# Edits to a minibinder against a myoglobin-like protein from Gigantopelta aegis

The binder covers a mostly helical surface of a myoglobin-like protein from Gigantopelta aegis, where a nonpolar pocket is bordered by histidines, lysines and acidic residues. The 67-residue binder lays two helices against this surface and extends a loop into the pocket. All structures and binding effects described here come from computation, not measurement.

Target sequence: MCETIKADWNNKIAKDLQGHGTAIFVNFLIANPDEQKKFTKFATVAADGLPGNSQLQAHALVVMKKLGEIINAPDINAATKDLAASHKTMNVLVPNFKKLFVVIVDYVVAKAGADRGTWTAALDAIAVAIGSQQG

Starting binder sequence: MSEYERMIEEYAAEFRELFPGLSEAELRVLAKEAVLLYLDGAFYPPLPDDPEAVDRALERKIRELEQ

Backbone model:
Amino acid sequence: MCETIKADWNNKIAKDLQGHGTAIFVNFLIANPDEQKKFTKFATVAADGLPGNSQLQAHALVVMKKLGEIINAPDINAATKDLAASHKTMNVLVPNFKKLFVVIVDYVVAKAGADRGTWTAALDAIAVAIGSQQG
Amino acid sequence: MSEYERMIEEYAAEFRELFPGLSEAELRVLAKEAVLLYLDGAFYPPLPDDPEAVDRALERKIRELEQ
């Protein structure tokens, strides 16, 4: 990843992975309610209950830790190999990841003063790496 | 202690601070689910419905990674 993306993540977002992760995931599910059904541990939680839900909070933290590893990885194909394979078996493909990635870009632009074009290009590169490994 | 048991304990400790209302049993199940999710690459969960199934899935994943 480009050094600007790594700096935004490591110096700003990683200071509160739990808080930022929860906010991103809540925004993602509110914007994409059909996706919520895939998260069986909180599939039926009403929108106003999502921010306080411990299953969502724990899940979001793990996602943020993995995303940070991908952002900081020297080889994004290697870093996304297991993710691509496991999500293919769930029929979670590039369109699903892009729904999340749009929310992440909006969030980091608003919260970290991040450059939208740079972050969009970086997350598109991750989506391409995932899609190429899903077949 | 295995690396994976250490990961479970680390997640449980972090979750204990974040979720003071959860019992130790609930924290440990949550930590095992977190480790399984992390090892599977983390974005969407194929998480099993019950703790015994989580244990089996985690054992299976650990064996795969240690091959």

Each mutant carries one edit to the binder and is compared with the parent, the best design up to that point.

## G41P

Binder Gly41, in the loop after helix 2, only grazes target Lys66, Leu83 and His87. Proline brings a large predicted loss. It rests against target Lys66 and Leu83, but binder Asp40 loses its backbone hydrogen bond to target Ser86, and binder Ala42 leaves target Val62 and Lys66. The ring probably forces a tight turn out of shape.

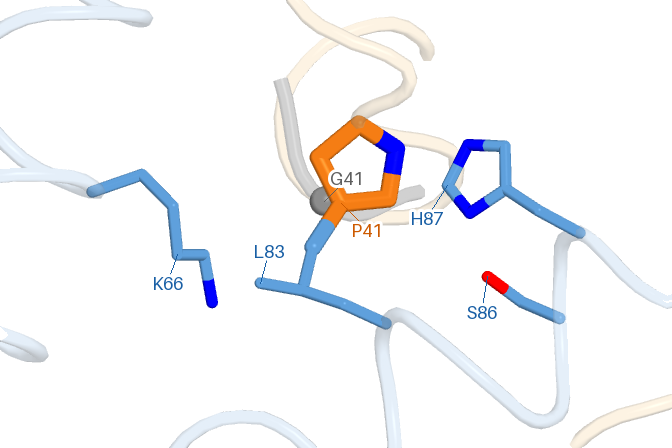
G41P beside target Lys66, Leu83, Ser86 and His87, with the old side chain in gray, the new one in orange and target residues in blue. The close-ups each come from a single predicted structure, whose polar contacts are dashed; the text goes by what most predictions agree on, which may be fewer bonds.

## F19I

Binder Phe19, in the loop after helix 1, lies against target Ser54, Gln57 and Ala58. With isoleucine, computed binding is essentially unchanged, and the parent stays. Ile19 covers the same residues, suggesting that a nonpolar side chain serves here without being aromatic.

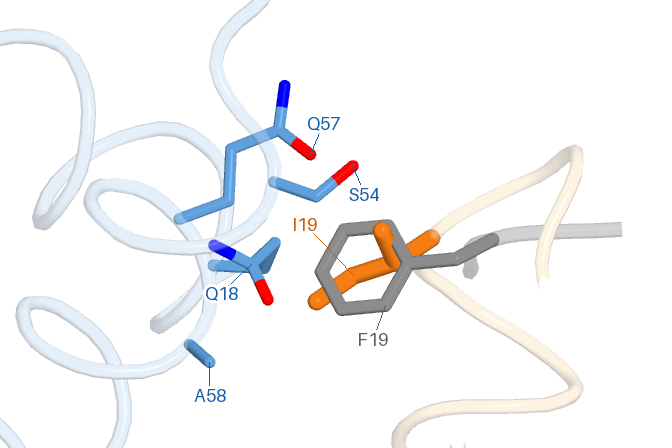
F19I with target Gln18, Ser54, Gln57 and Ala58.

## L22K

Binder Leu22, in the same loop, has no lasting contact with the target. Computed binding goes up with lysine, and this mutant becomes the parent. Lys22 forms a hydrogen bond to target Ser54. That bond need not be the cause, since removing leucine may itself suit the loop.

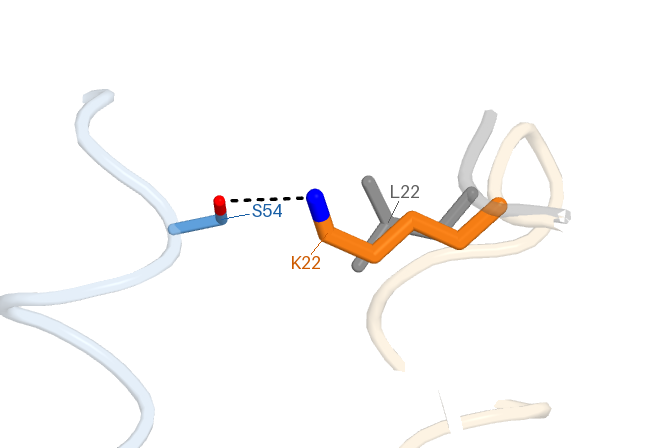
L22K with target Ser54.

## D40N

Binder Asp40 ends helix 2 and makes a backbone hydrogen bond to target Ser86. Asparagine gives a predicted gain and is carried forward with Lys22. The bond is the same as before, so the contacts do not explain the gain. A neutral side chain of aspartate's shape may suit this helix end.

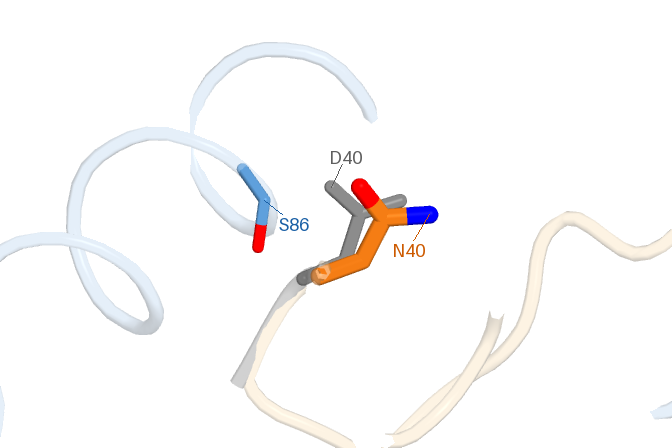
D40N with target Ser86.

## A34L

Binder Ala34, on helix 2, sits at the edge of contact with target Val62. Leucine lowers computed binding and is not kept. It reaches target Ala58 and Val62, but binder Ala42 leaves target Val63, and binder Pro48 and Asp49 lose backbone hydrogen bonds to target Lys41. The branched side chain may wedge the helices apart enough to shift the loop.

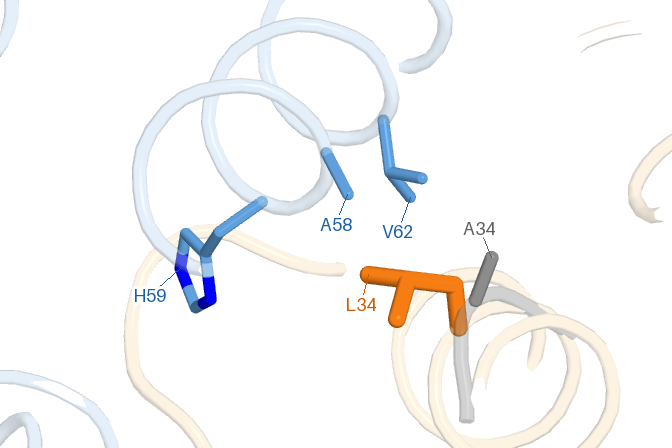
A34L with target Ala58, His59 and Val62.

## L37F

Binder Leu37, a helical turn further on, sits against target His59 and Val62. The phenylalanine mutant shows a large predicted loss. Its ring meets the same residues, but binder Ala42 loses both its contact with target Val63 and its backbone hydrogen bond to target His87. The ring is probably too bulky for the mouth of the pocket.

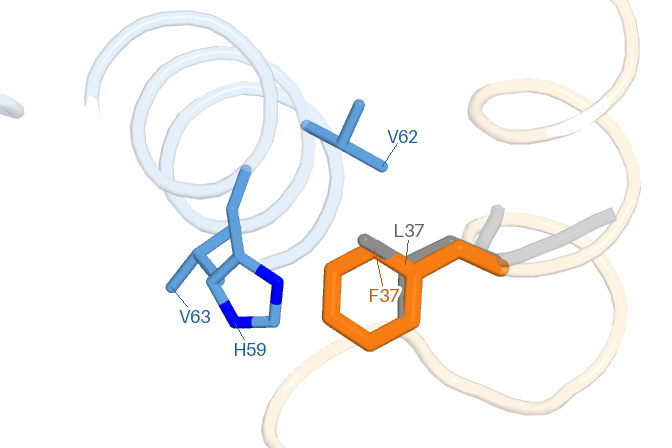
L37F with target His59, Val62 and Val63.

## E33Y

Binder Glu33, on helix 2, forms a salt bridge with target Lys41. Tyrosine leaves computed binding about level, so glutamate remains. Tyr33 lies along target Lys41, Gln55 and His59 and hydrogen-bonds to the histidine. These contacts plausibly offset the lost charge pair.

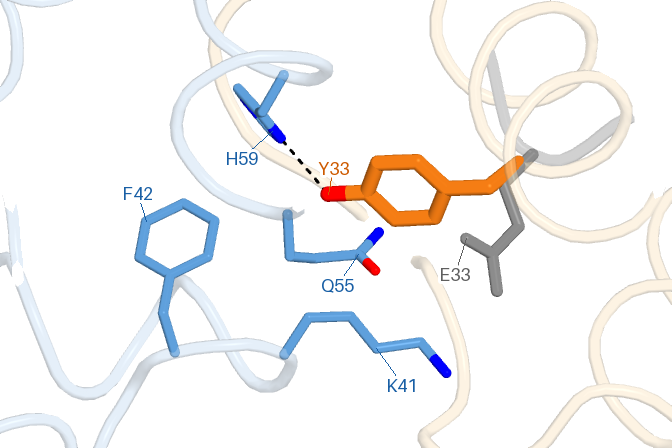
E33Y with target Lys41, Phe42, Gln55 and His59.

## F43W

Binder Phe43 fills the pocket formed by target Val63, Lys66, Leu67, Leu83, His87, Phe97 and Phe101, while its backbone hydrogen-bonds to target His59. Computed binding goes down sharply with tryptophan. The larger ring also reaches target Ile70 and Leu100, but binder Ala42 comes away from target Val63, Lys66 and His87. The pocket seems to admit tryptophan only by displacing the neighboring loop.

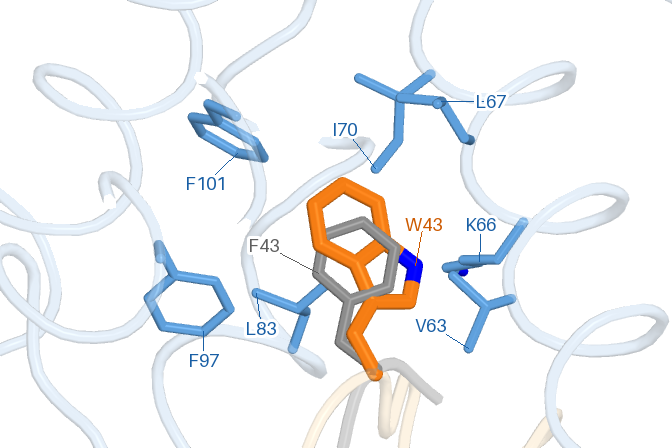
F43W with target Val63, Lys66, Leu67, Ile70, Leu83, Phe97 and Phe101.

## G41K

Lysine replaces binder Gly41, which makes only glancing contact with target Lys66, Leu83 and His87. The result is a large predicted loss. The new lysine touches target Asp82 and makes a backbone hydrogen bond to target Ser86, but lies near the like charge of target Lys66. Binder Tyr38 and Ala42 both lose contact with that lysine. Repulsion may contribute, although the proline result suggests that losing glycine is the shared problem.

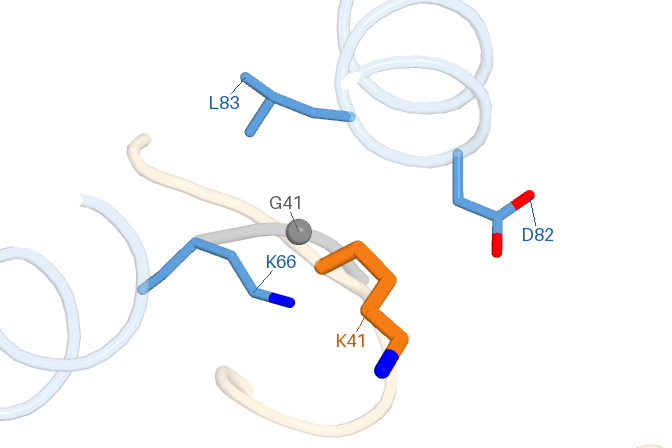
G41K with target Lys66, Asp82 and Leu83.

## A42K

Binder Ala42 nestles against target Val62, Val63 and Lys66, with a backbone hydrogen bond to target His87. Lysine here sends computed binding far down. It lies against target Ser86 and His87 instead, while binder Leu37 leaves target Val62 and binder Phe43 no longer rests on target His87. A long, charged side chain probably cannot occupy the small nonpolar space that holds a methyl group.

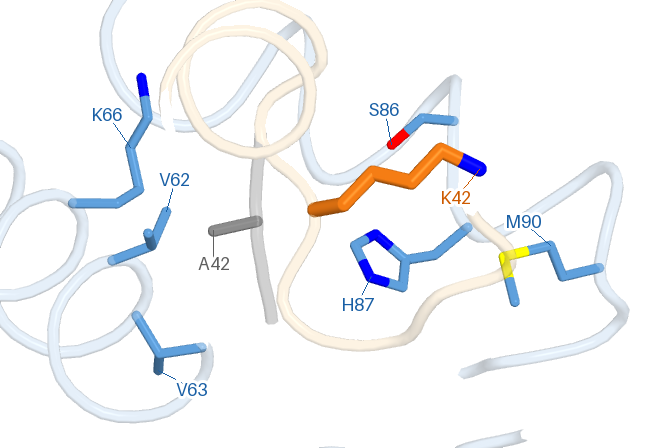
A42K with target Val62, Val63, Lys66, Ser86, His87 and Met90.

## F19H

Histidine takes the place of binder Phe19, which covers target Ser54, Gln57 and Ala58. A large predicted loss follows. His19 retains only target Ser54, and the distant binder Ala42 loses its hold on target Val63 and His87. Together with the isoleucine result, this suggests that nonpolar character matters more here than a ring.

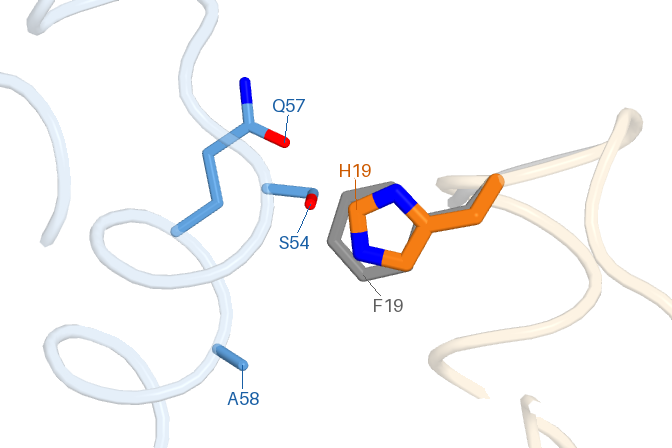
F19H with target Ser54, Gln57 and Ala58.

## F15D

Binder Phe15, on helix 1, rests on target Ala58. Computed binding falls steeply with aspartate, which makes no persistent target contact. The edit likely removes nonpolar cover from the target helix and leaves a charge poorly solvated. It may also weaken the binder's own core.

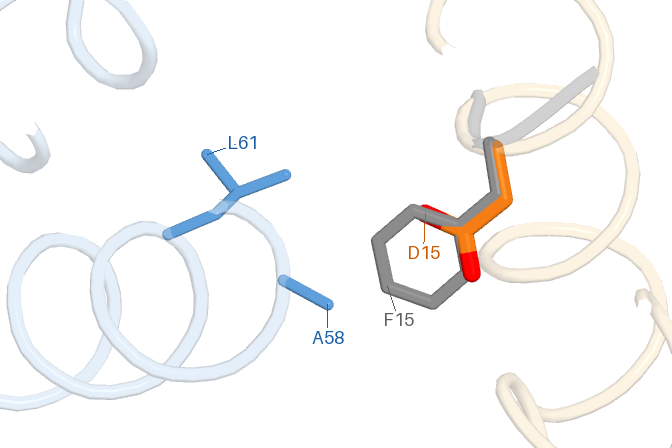
F15D with target Ala58 and Leu61.

## P45A

Binder Pro45, in the pocket loop, contacts target Phe39 and His59. Alanine produces a predicted gain and joins Lys22 and Asn40 in the parent. Ala45 gives up those contacts and forms a backbone hydrogen bond to target His87. Unlike proline, alanine has a backbone NH to donate and allows the chain more freedom, either of which could account for the gain.

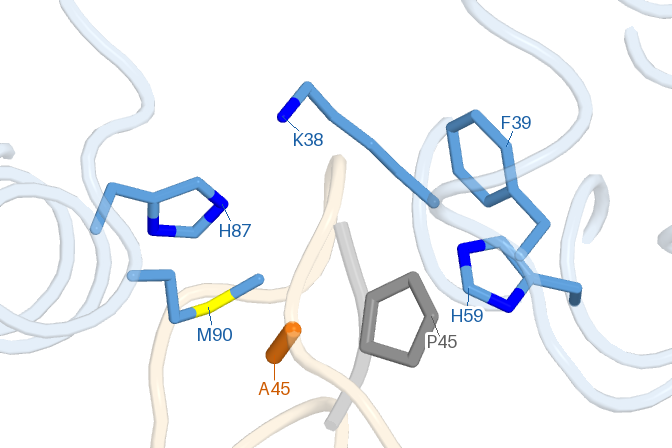
P45A with target Lys38, Phe39, His59, His87 and Met90.

## G41S

Binder Gly41, lightly brushing target Lys66, Leu83 and His87, is changed to serine. The predicted loss is large. Ser41 touches target Asp82 and Leu83, while binder Ala42 withdraws from target Val62, Val63 and Lys66. Proline, lysine and serine all dislodge this alanine, which suggests that the turn needs glycine's backbone angles or its lack of a side chain.

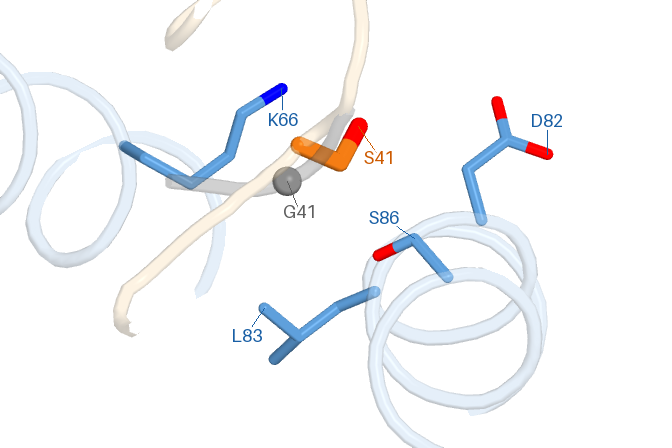
G41S with target Lys66, Asp82, Leu83 and Ser86.

## K61H

Binder Lys61, on helix 3, is only marginally in touch with target Asp82. With histidine, computed binding goes down. His61 has no stable target contact, so the contacts say little. Lysine may provide a loose attraction to the aspartate or better support the binder's helix.

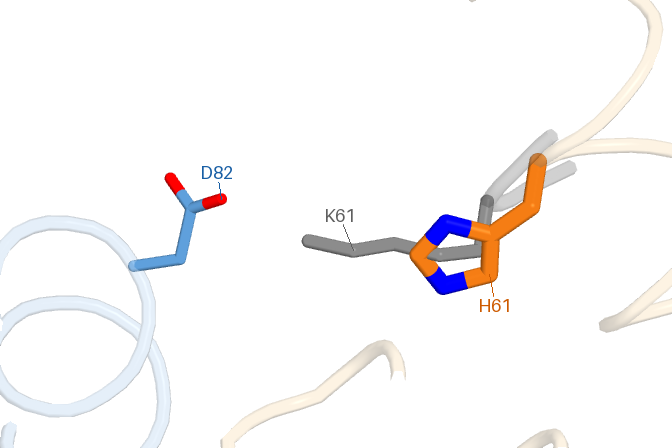
K61H with target Asp82.

## P48K

Binder Pro48, further along the pocket loop, makes a backbone hydrogen bond to target Lys41. The lysine mutant is a predicted loss. That bond survives, and binder Asp49 gains a salt bridge to target Lys41. However, binder Phe43 loses its side-chain contact with target His87, and binder Tyr44 loses its hydrogen bond to the backbone of target Asn96. Proline's rigidity may help hold these aromatic residues in place.

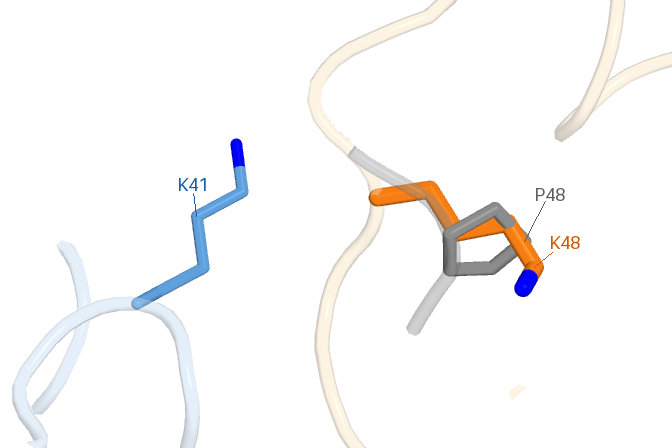
P48K with target Lys41.

## N40S

Binder Asn40 hydrogen-bonds through the backbone to target Ser86. Serine reduces computed binding, and asparagine is retained. Aspartate, asparagine and serine all make this bond, so it cannot explain their differences. Neutrality alone appears insufficient, and the amide's shape may matter.

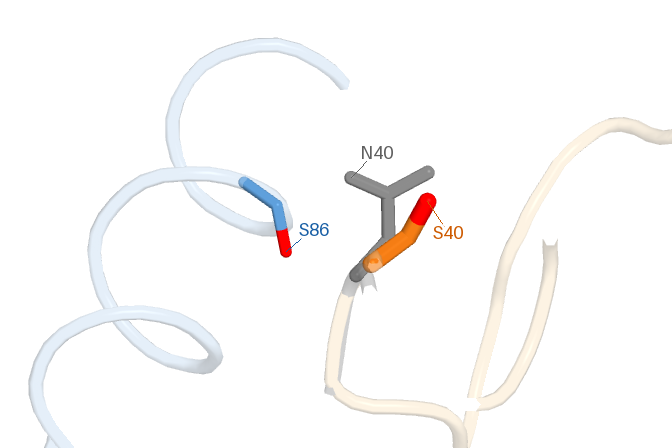
N40S with target Ser86.

## A34M

Methionine replaces binder Ala34, which scarcely reaches target Val62. There is no appreciable change in computed binding, and alanine stays. Met34 contacts target Ala58 and Val62, as leucine does, but without the losses in the loop. Its flexible, unbranched chain probably adapts better to the gap.

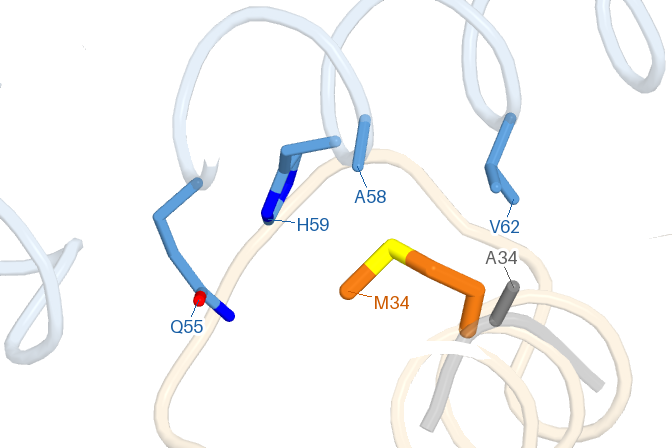
A34M with target Gln55, Ala58, His59 and Val62.

## K22I

Binder Lys22, which in this parent only skims target Ser54, becomes isoleucine. Computed binding holds about steady, and lysine is kept. Ile22 makes no sustained target contact. The gain from L22K is therefore hard to assign to the hydrogen bond or the charge, and may reflect how the loop accommodates leucine.

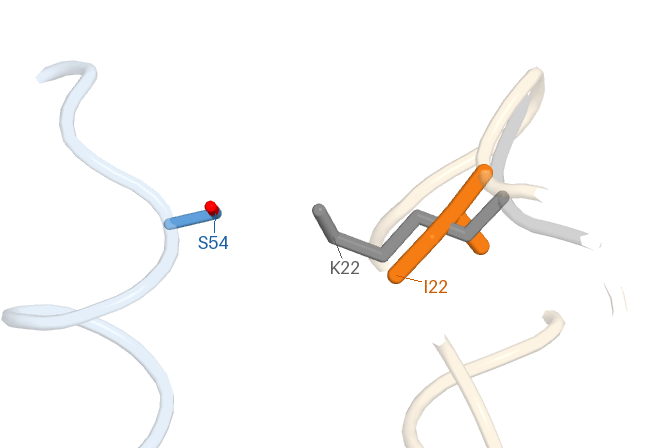
K22I with target Ser54.

## L22K + D40N + P45A

The best design overall carries these three edits. It shows a large predicted gain over the starting binder, and its interface is modelled with confidence.

Final binder sequence: MSEYERMIEEYAAEFRELFPGKSEAELRVLAKEAVLLYLNGAFYAPLPDDPEAVDRALERKIRELEQ

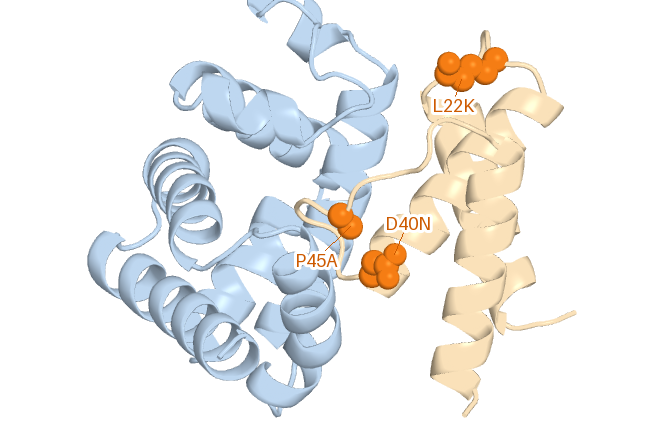
The whole final complex, with the target in pale blue, the binder in pale orange and the side chains that differ from the start as orange spheres.

## What the predictions favor on this target

The predictions favor an intact pocket loop, with glycine at binder position 41, a small nonpolar residue at 42 and phenylalanine at 43 among the target's leucines and phenylalanines. Asparagine is the preferred residue of those tried at binder position 40, alanine at 45 and proline at 48. Binder Tyr44, never edited, adds hydrogen bonds to target Glu35, His87 and Asn96.

Along the target helix bearing Ala58 and Val62, the models favor nonpolar side chains of fitting size: phenylalanine at binder position 15, phenylalanine or isoleucine at 19, alanine or methionine at 34 and leucine at 37. At the rim, binder position 33 accepts glutamate or tyrosine, 22 accepts lysine or isoleucine, and 61 does better with lysine than histidine. Binder Tyr11, Glu14 and Tyr38 contact target Lys65, Lys66 or Glu69, but their contribution is untested.

The changes to avoid are replacing binder Gly41, adding bulk at 37, 42 or 43, and placing polar residues at 15 or 19. Extra contacts at an edited residue often accompany a predicted loss when they come at the expense of the loop's fit in the pocket.